# Mutating a minibinder against a bacterial phage-related protein

The target is a phage-related protein from bacteria, possibly a single domain of it, and the binder is a 91-residue minibinder.

Target sequence: MRFLGDSLQCLREFPEDARHDAGYQLDKVQRGEQPDDFKPMVSVGKGVEELRVTDDSGAYRVIYVARRADAVYVLHAFQKKTQATPKKDIDTAKRRFAQLQRGGK

Starting design: GELKLSENVTVGAEASIEPERSGKLYLYLEPSVVRNGKFRESSHRIPVKNLSFEEMEEIGVSKAKEFARKMNVSEEALEMLMRRAFEKLAQ

All structures and binding changes here are computed predictions, and none is measured.

The starting design meets the target mostly through its β-strands. On binder strand 4, Phe39 lies against target Ala59 and the loop from Lys80 to Gln83, while binder Glu41 forms salt bridges with target Arg61 and Lys80. On strand 3, Tyr28 rests on target Lys39 and Pro40, Glu30 pairs with target Arg52, and Ser32 hydrogen-bonds to target Gln83. From the binder's loops, Arg21 reaches target Glu49, and Ser43 reaches target Asp37 and Arg52.

Mutations are always in the binder. Each variant is made from and compared with the template, the best design so far.

## 1. Tyr28Phe

Entry note: the Tyr28Phe variant is predicted to bind about as tightly as the template. Without its hydroxyl, this strand 3 ring still rests on target Lys39 and Pro40, which suggests that the hydroxyl adds little. The starting design remains the template.

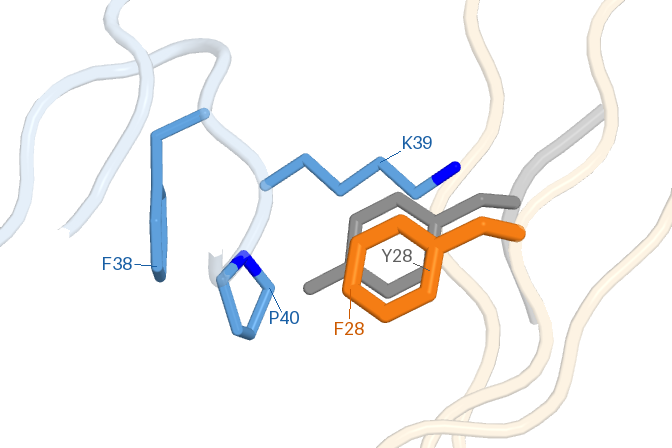
Tyr28Phe beside target Phe38, Lys39 and Pro40, with the old side chain gray, the new one orange and target residues blue. Throughout, dashed lines are the polar contacts of just the one model drawn; the text goes by what most predictions agree on, which may be fewer bonds.

## 2. Ala13Leu + Phe39Gln

With Ala13Leu + Phe39Gln introduced, predicted affinity falls sharply. In the template, Ala13 on strand 2 only grazes target Gln83, whereas binder Phe39 covers target Ala59 and Lys80 through Gln83. The variant cannot be placed reliably, so its contacts are unknown. Trading a broad ring for a flexible amide is a likely cause, though the leucine may contribute. Neither mutation is kept.

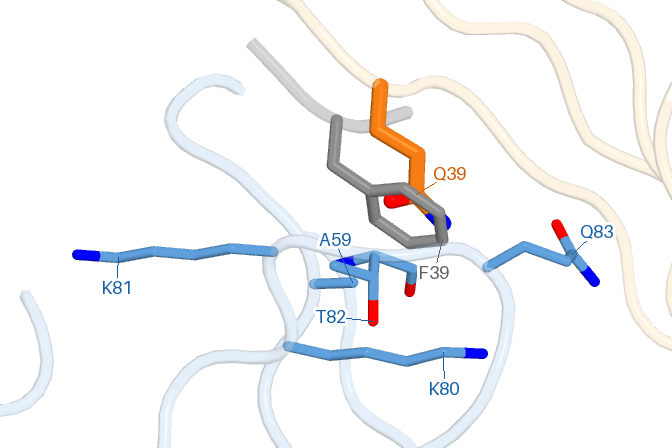
Phe39Gln with target Ala59 and Lys80 through Gln83.

## 3. Glu2Asp + Glu41Arg

Glu2Asp + Glu41Arg is worth a look, because it greatly impairs modelled binding. Glu2, on binder strand 1, hardly reaches target Gln83, but binder Glu41 touches target Ala59 and pairs with target Arg61 and Lys80. No dependable bound arrangement emerges. Arginine would bring a positive charge toward those basic residues, so repulsion is plausible, although the two mutations are not separated. The template stands.

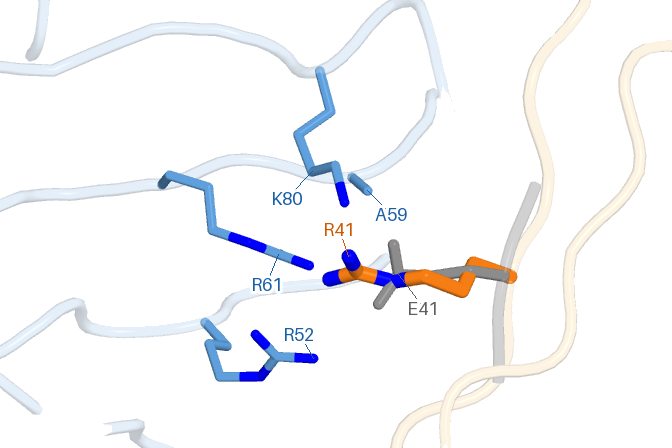
Glu41Arg, laid onto the earlier design's pose, with target Arg52, Ala59, Arg61 and Lys80.

## 4. Gly12His + Glu41Asp

The Gly12His + Glu41Asp variant is expected to bind about as strongly as the template. Histidine on strand 2 leans on target Gln83, which glycine only skims. The shorter aspartate keeps the salt bridge to target Arg61 but loses target Lys80 and Ala59. Pairing with Arg61 may be enough, or the histidine may offset a loss. The pair is not carried forward.

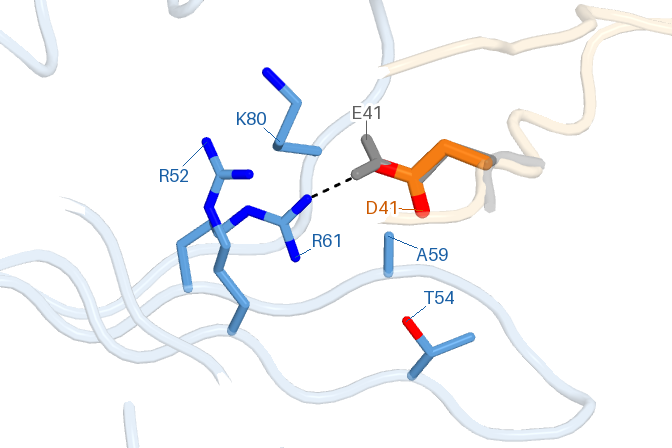
Glu41Asp among target Arg52, Thr54, Ala59, Arg61 and Lys80.

## 5. Glu2Tyr + Glu14Gln

For Glu2Tyr + Glu14Gln, the predicted outcome is essentially no change in affinity. Glu14 on binder strand 2 originally lies against target Gln83, and binder Glu2 brushes it. Neither replacement holds a lasting contact. Binder Glu30 also loses its backbone hydrogen bond to target Gln83, and binder Glu41 its bridge to target Lys80, so these interactions appear dispensable. The template is unchanged.

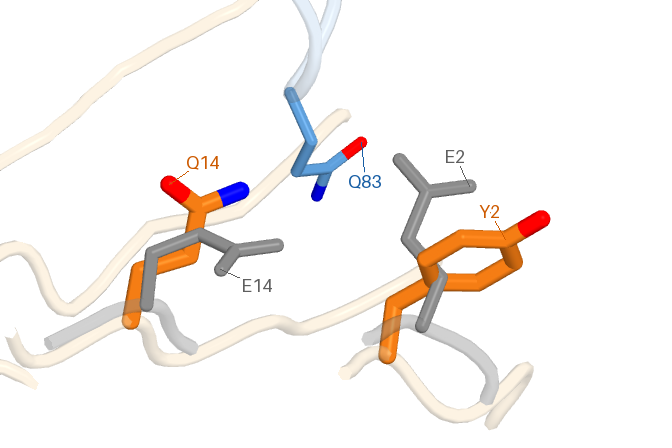
Glu2Tyr and Glu14Gln with target Gln83.

## 6. Gly12Ile + Phe39Met

Consider Gly12Ile + Phe39Met, which hurts predicted binding. Isoleucine adds a branched side chain near target Gln83, and methionine replaces the ring lying on target Ala59 and Lys80 through Gln83. The variant's placement is too uncertain to show contacts. Since methionine is also hydrophobic, the loss could mean that this site prefers a flat ring, but crowding by isoleucine is possible too. Both are dropped.

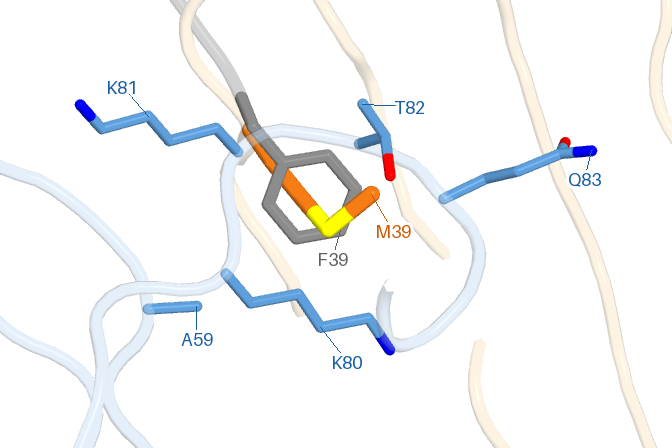
Phe39Met with target Ala59 and Lys80 through Gln83.

## 7. Ser32Glu

Entry note: the Ser32Glu variant is computed to bind less tightly than the template. Serine on strand 3 hydrogen-bonds to target Gln83, and with glutamate the binder finds no convincing position. Here the loss belongs to one mutation. A longer, charged side chain probably cannot reproduce the close contact of a small hydroxyl. Serine stays.

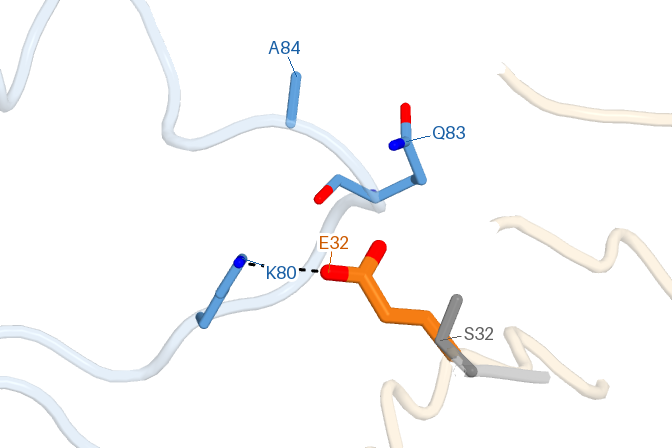
Ser32Glu near target Lys80, Gln83 and Ala84.

## 8. Ser43Arg + Arg45Gln

With Ser43Arg + Arg45Gln introduced, modelled affinity holds roughly steady. The loop serine's hydrogen bonds to target Asp37 and Arg52 give way to salt bridges with target Asp37 and Glu50. The new arginine also lies against target Arg52, with its charge close to that residue and target Arg61.

On binder strand 5, Gln45 gives up the contact with target Phe38, and elsewhere binder Glu41 loses target Lys80. Gains and penalties may cancel, and the template stays as it is.

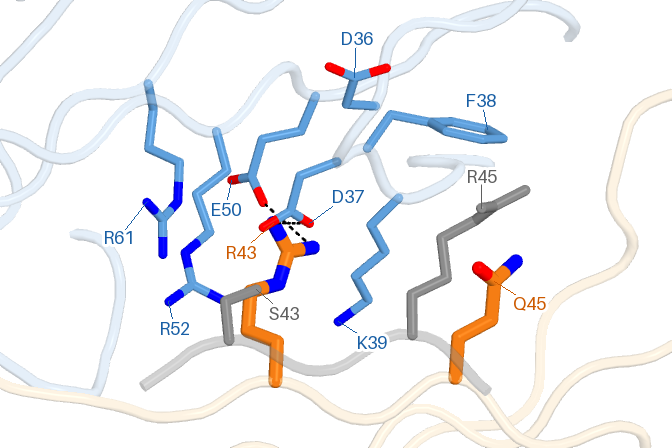
Ser43Arg and Arg45Gln with target Asp37, Phe38, Glu50, Arg52 and Arg61.

## 9. Gly12Glu + Arg21Lys

Gly12Glu + Arg21Lys is worth a look, because it leaves predicted binding about where it is. The glutamate gains contact with target Gln83. In the binder loop, Lys21 lacks arginine's salt bridge to target Glu49 and instead sits against the similarly charged target Arg67. Either that bridge matters little or the new contact at position 12 compensates. Neither mutation is adopted.

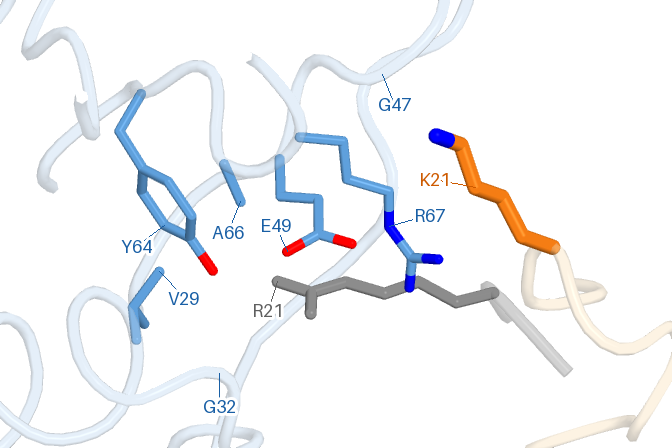
Arg21Lys with target Gly47, Glu49, Tyr64, Ala66 and Arg67.

## 10. Arg21Lys + Tyr28Asp

The Arg21Lys + Tyr28Asp variant is expected to bind less strongly. It replaces the arginine paired with target Glu49 and the ring on target Lys39 and Pro40, and yields no trustworthy complex. Because the lysine is tolerated in variant 9, suspicion falls on the aspartate. Unlike tyrosine or phenylalanine, it offers little nonpolar surface to a proline ring or a lysine's carbon chain. The template is retained.

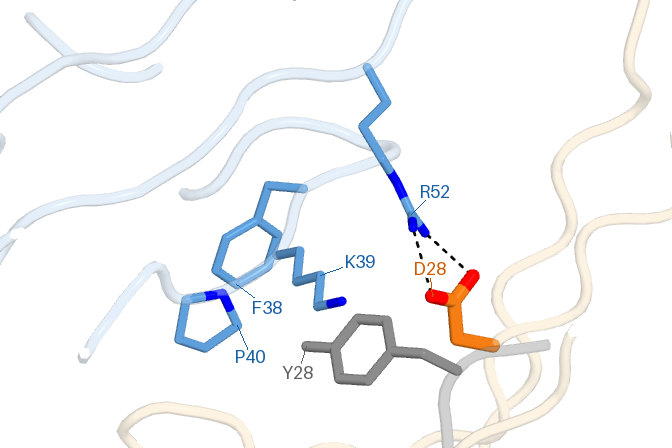
Tyr28Asp with target Phe38, Lys39, Pro40 and Arg52.

## 11. Glu2Met + Ser32Val

For Glu2Met + Ser32Val, the predicted outcome is a loss of affinity. How this variant sits is unresolved. Binder position 2 has only a glancing contact with target Gln83 and accepts tyrosine in variant 5, making valine the likelier cause. It is branched and lacks serine's hydroxyl for bonding to Gln83. Together with variant 7, this points to a preference for serine at position 32. The pair is set aside.

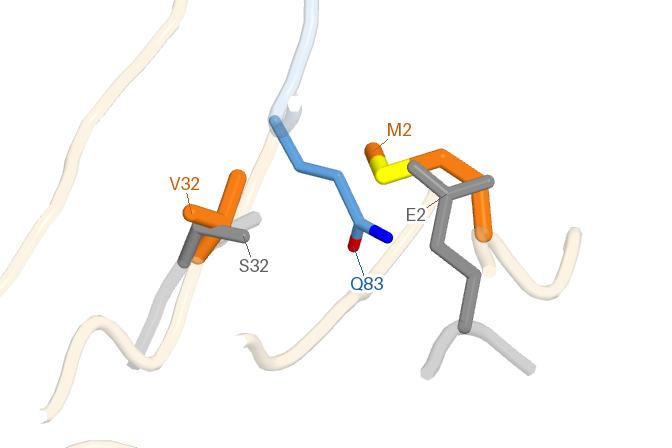
Ser32Val and Glu2Met with target Gln83.

## 12. Arg21Ser + Val33Ile

Consider Arg21Ser + Val33Ile, which makes no real difference to computed binding. Serine loses the salt bridge to target Glu49 and finds no stable partner. On strand 3, neither valine nor isoleucine at position 33 engages the target consistently. As in variant 9, the bridge seems to contribute little. The starting design is still the template.

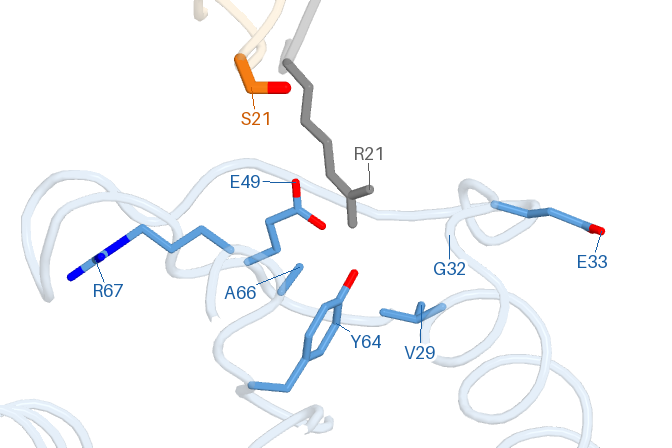
Arg21Ser with target Glu33, Glu49, Tyr64, Ala66 and Arg67.

## 13. Ser43Phe

Entry note: the Ser43Phe variant is predicted to bind more tightly than the template. In place of serine's hydrogen bonds to target Asp37 and Arg52, the ring spreads across target Asp37, Phe38, Lys39 and Arg52. Charged residues also have nonpolar stretches, and covering these appears more useful here than the polar contacts of serine or arginine.

Elsewhere, binder Lys38 gains a hydrogen bond to the backbone of target Asp56. Binder Glu14 and Glu30 lose their contacts with target Gln83, and binder Glu41 its bridge to target Lys80, the same losses tolerated in variant 5. This variant becomes the template.

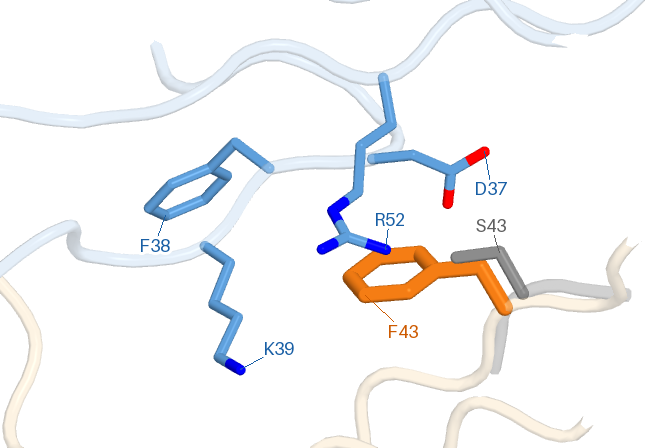
Ser43Phe with target Asp37, Phe38, Lys39 and Arg52.

## 14. Arg21Leu + Phe39Tyr

With Arg21Leu + Phe39Tyr introduced, predicted affinity rises. In the current template, Arg21 pairs with target Glu49 but also lies against target Arg67. Leucine keeps only the latter contact, perhaps relieving repulsion between positive charges. Tyrosine preserves the ring's contacts with target Ala59 and Lys80 through Gln83, and binder Glu2 now settles against target Gln83. Neither mutation is tested alone, so the credit cannot be assigned. Both join Ser43Phe in the template.

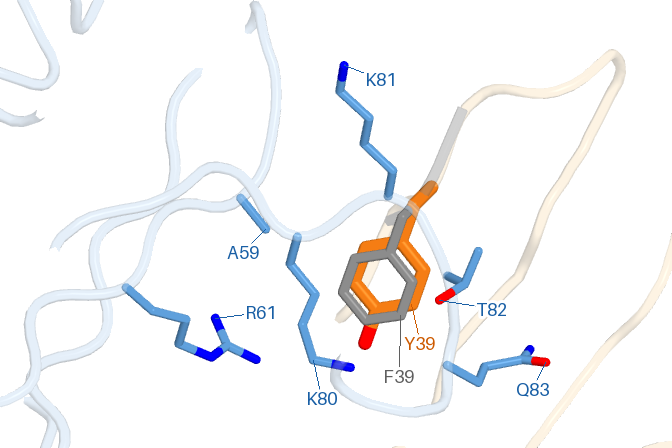
Phe39Tyr with target Ala59, Arg61 and Lys80 through Gln83.

## 15. Val34Leu

Val34Leu is worth a look, because it severely impairs modelled binding. Valine on strand 3 only skims target Gln83, and leucine makes similarly faint contact with target Lys81 and Gln83. Target Lys80 even gains a hydrogen bond from binder Tyr39 and a salt bridge from binder Glu41. The contacts do not explain the loss. Valine stays.

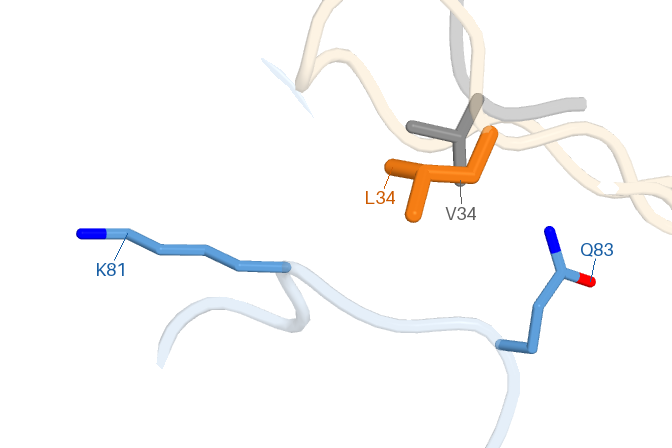
Val34Leu with target Lys81 and Gln83.

## 16. Glu2Ile + Gly12Ala

The Glu2Ile + Gly12Ala variant is expected to bind more strongly. Isoleucine on strand 1 keeps glutamate's contact with target Gln83, and alanine on strand 2 turns a marginal approach to that residue into packing. Binder Tyr39 gains a hydrogen bond to target Lys80, though variant 15 shows that this bond guarantees nothing.

A snugger fit around target Gln83 may help, as may steadier strands, since both replacements generally suit β-structure better than the originals. Their shares are not separated, and both are carried forward.

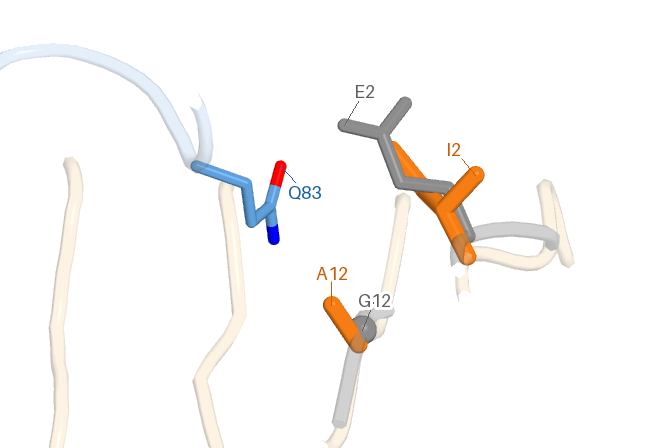
Glu2Ile and Gly12Ala with target Gln83.

## The final design

The best design is variant 16, carrying Glu2Ile + Gly12Ala + Arg21Leu + Phe39Tyr + Ser43Phe. It is predicted to bind far better than the start, and its interface is modelled with confidence.

Final sequence: GILKLSENVTVAAEASIEPELSGKLYLYLEPSVVRNGKYRESFHRIPVKNLSFEEMEEIGVSKAKEFARKMNVSEEALEMLMRRAFEKLAQ

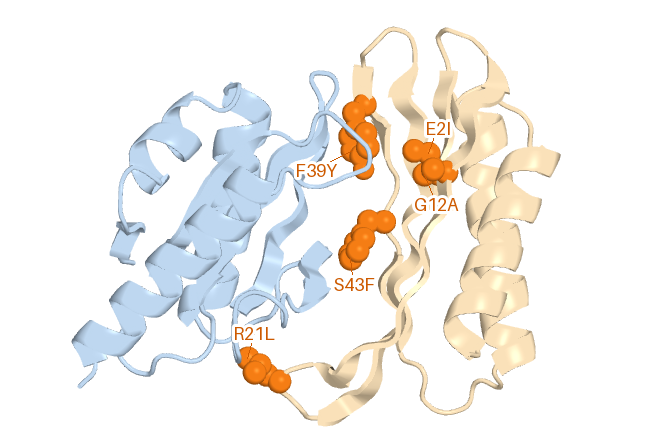
The whole final complex, with the target pale blue, the binder pale orange and side chains that differ from the start as orange spheres.

## What this target wants from a binder

The predictions favor aromatic rings at three binder positions. Position 39 takes phenylalanine or tyrosine against target Ala59 and Lys80 through Gln83, and position 28 takes either against target Lys39 and Pro40. Phenylalanine at 43 covers target Asp37 through Lys39 and Arg52, and is the only gain traced to a single mutation.

They also favor serine at binder position 32 for target Gln83, and an acidic residue at 41 for target Arg61. Binder Glu30 pairs with target Lys39 and Arg52 in the final model but is never varied. Isoleucine at 2, alanine at 12 and leucine at 21 are supported only as members of pairs, and the salt bridge to target Glu49 appears optional.

The clearest changes to avoid are glutamate at binder position 32 and leucine at 34, each of which lowers predicted binding alone. Paired mutations also argue against removing the ring at 28 or 39, placing valine at 32, or putting a positive charge at 41.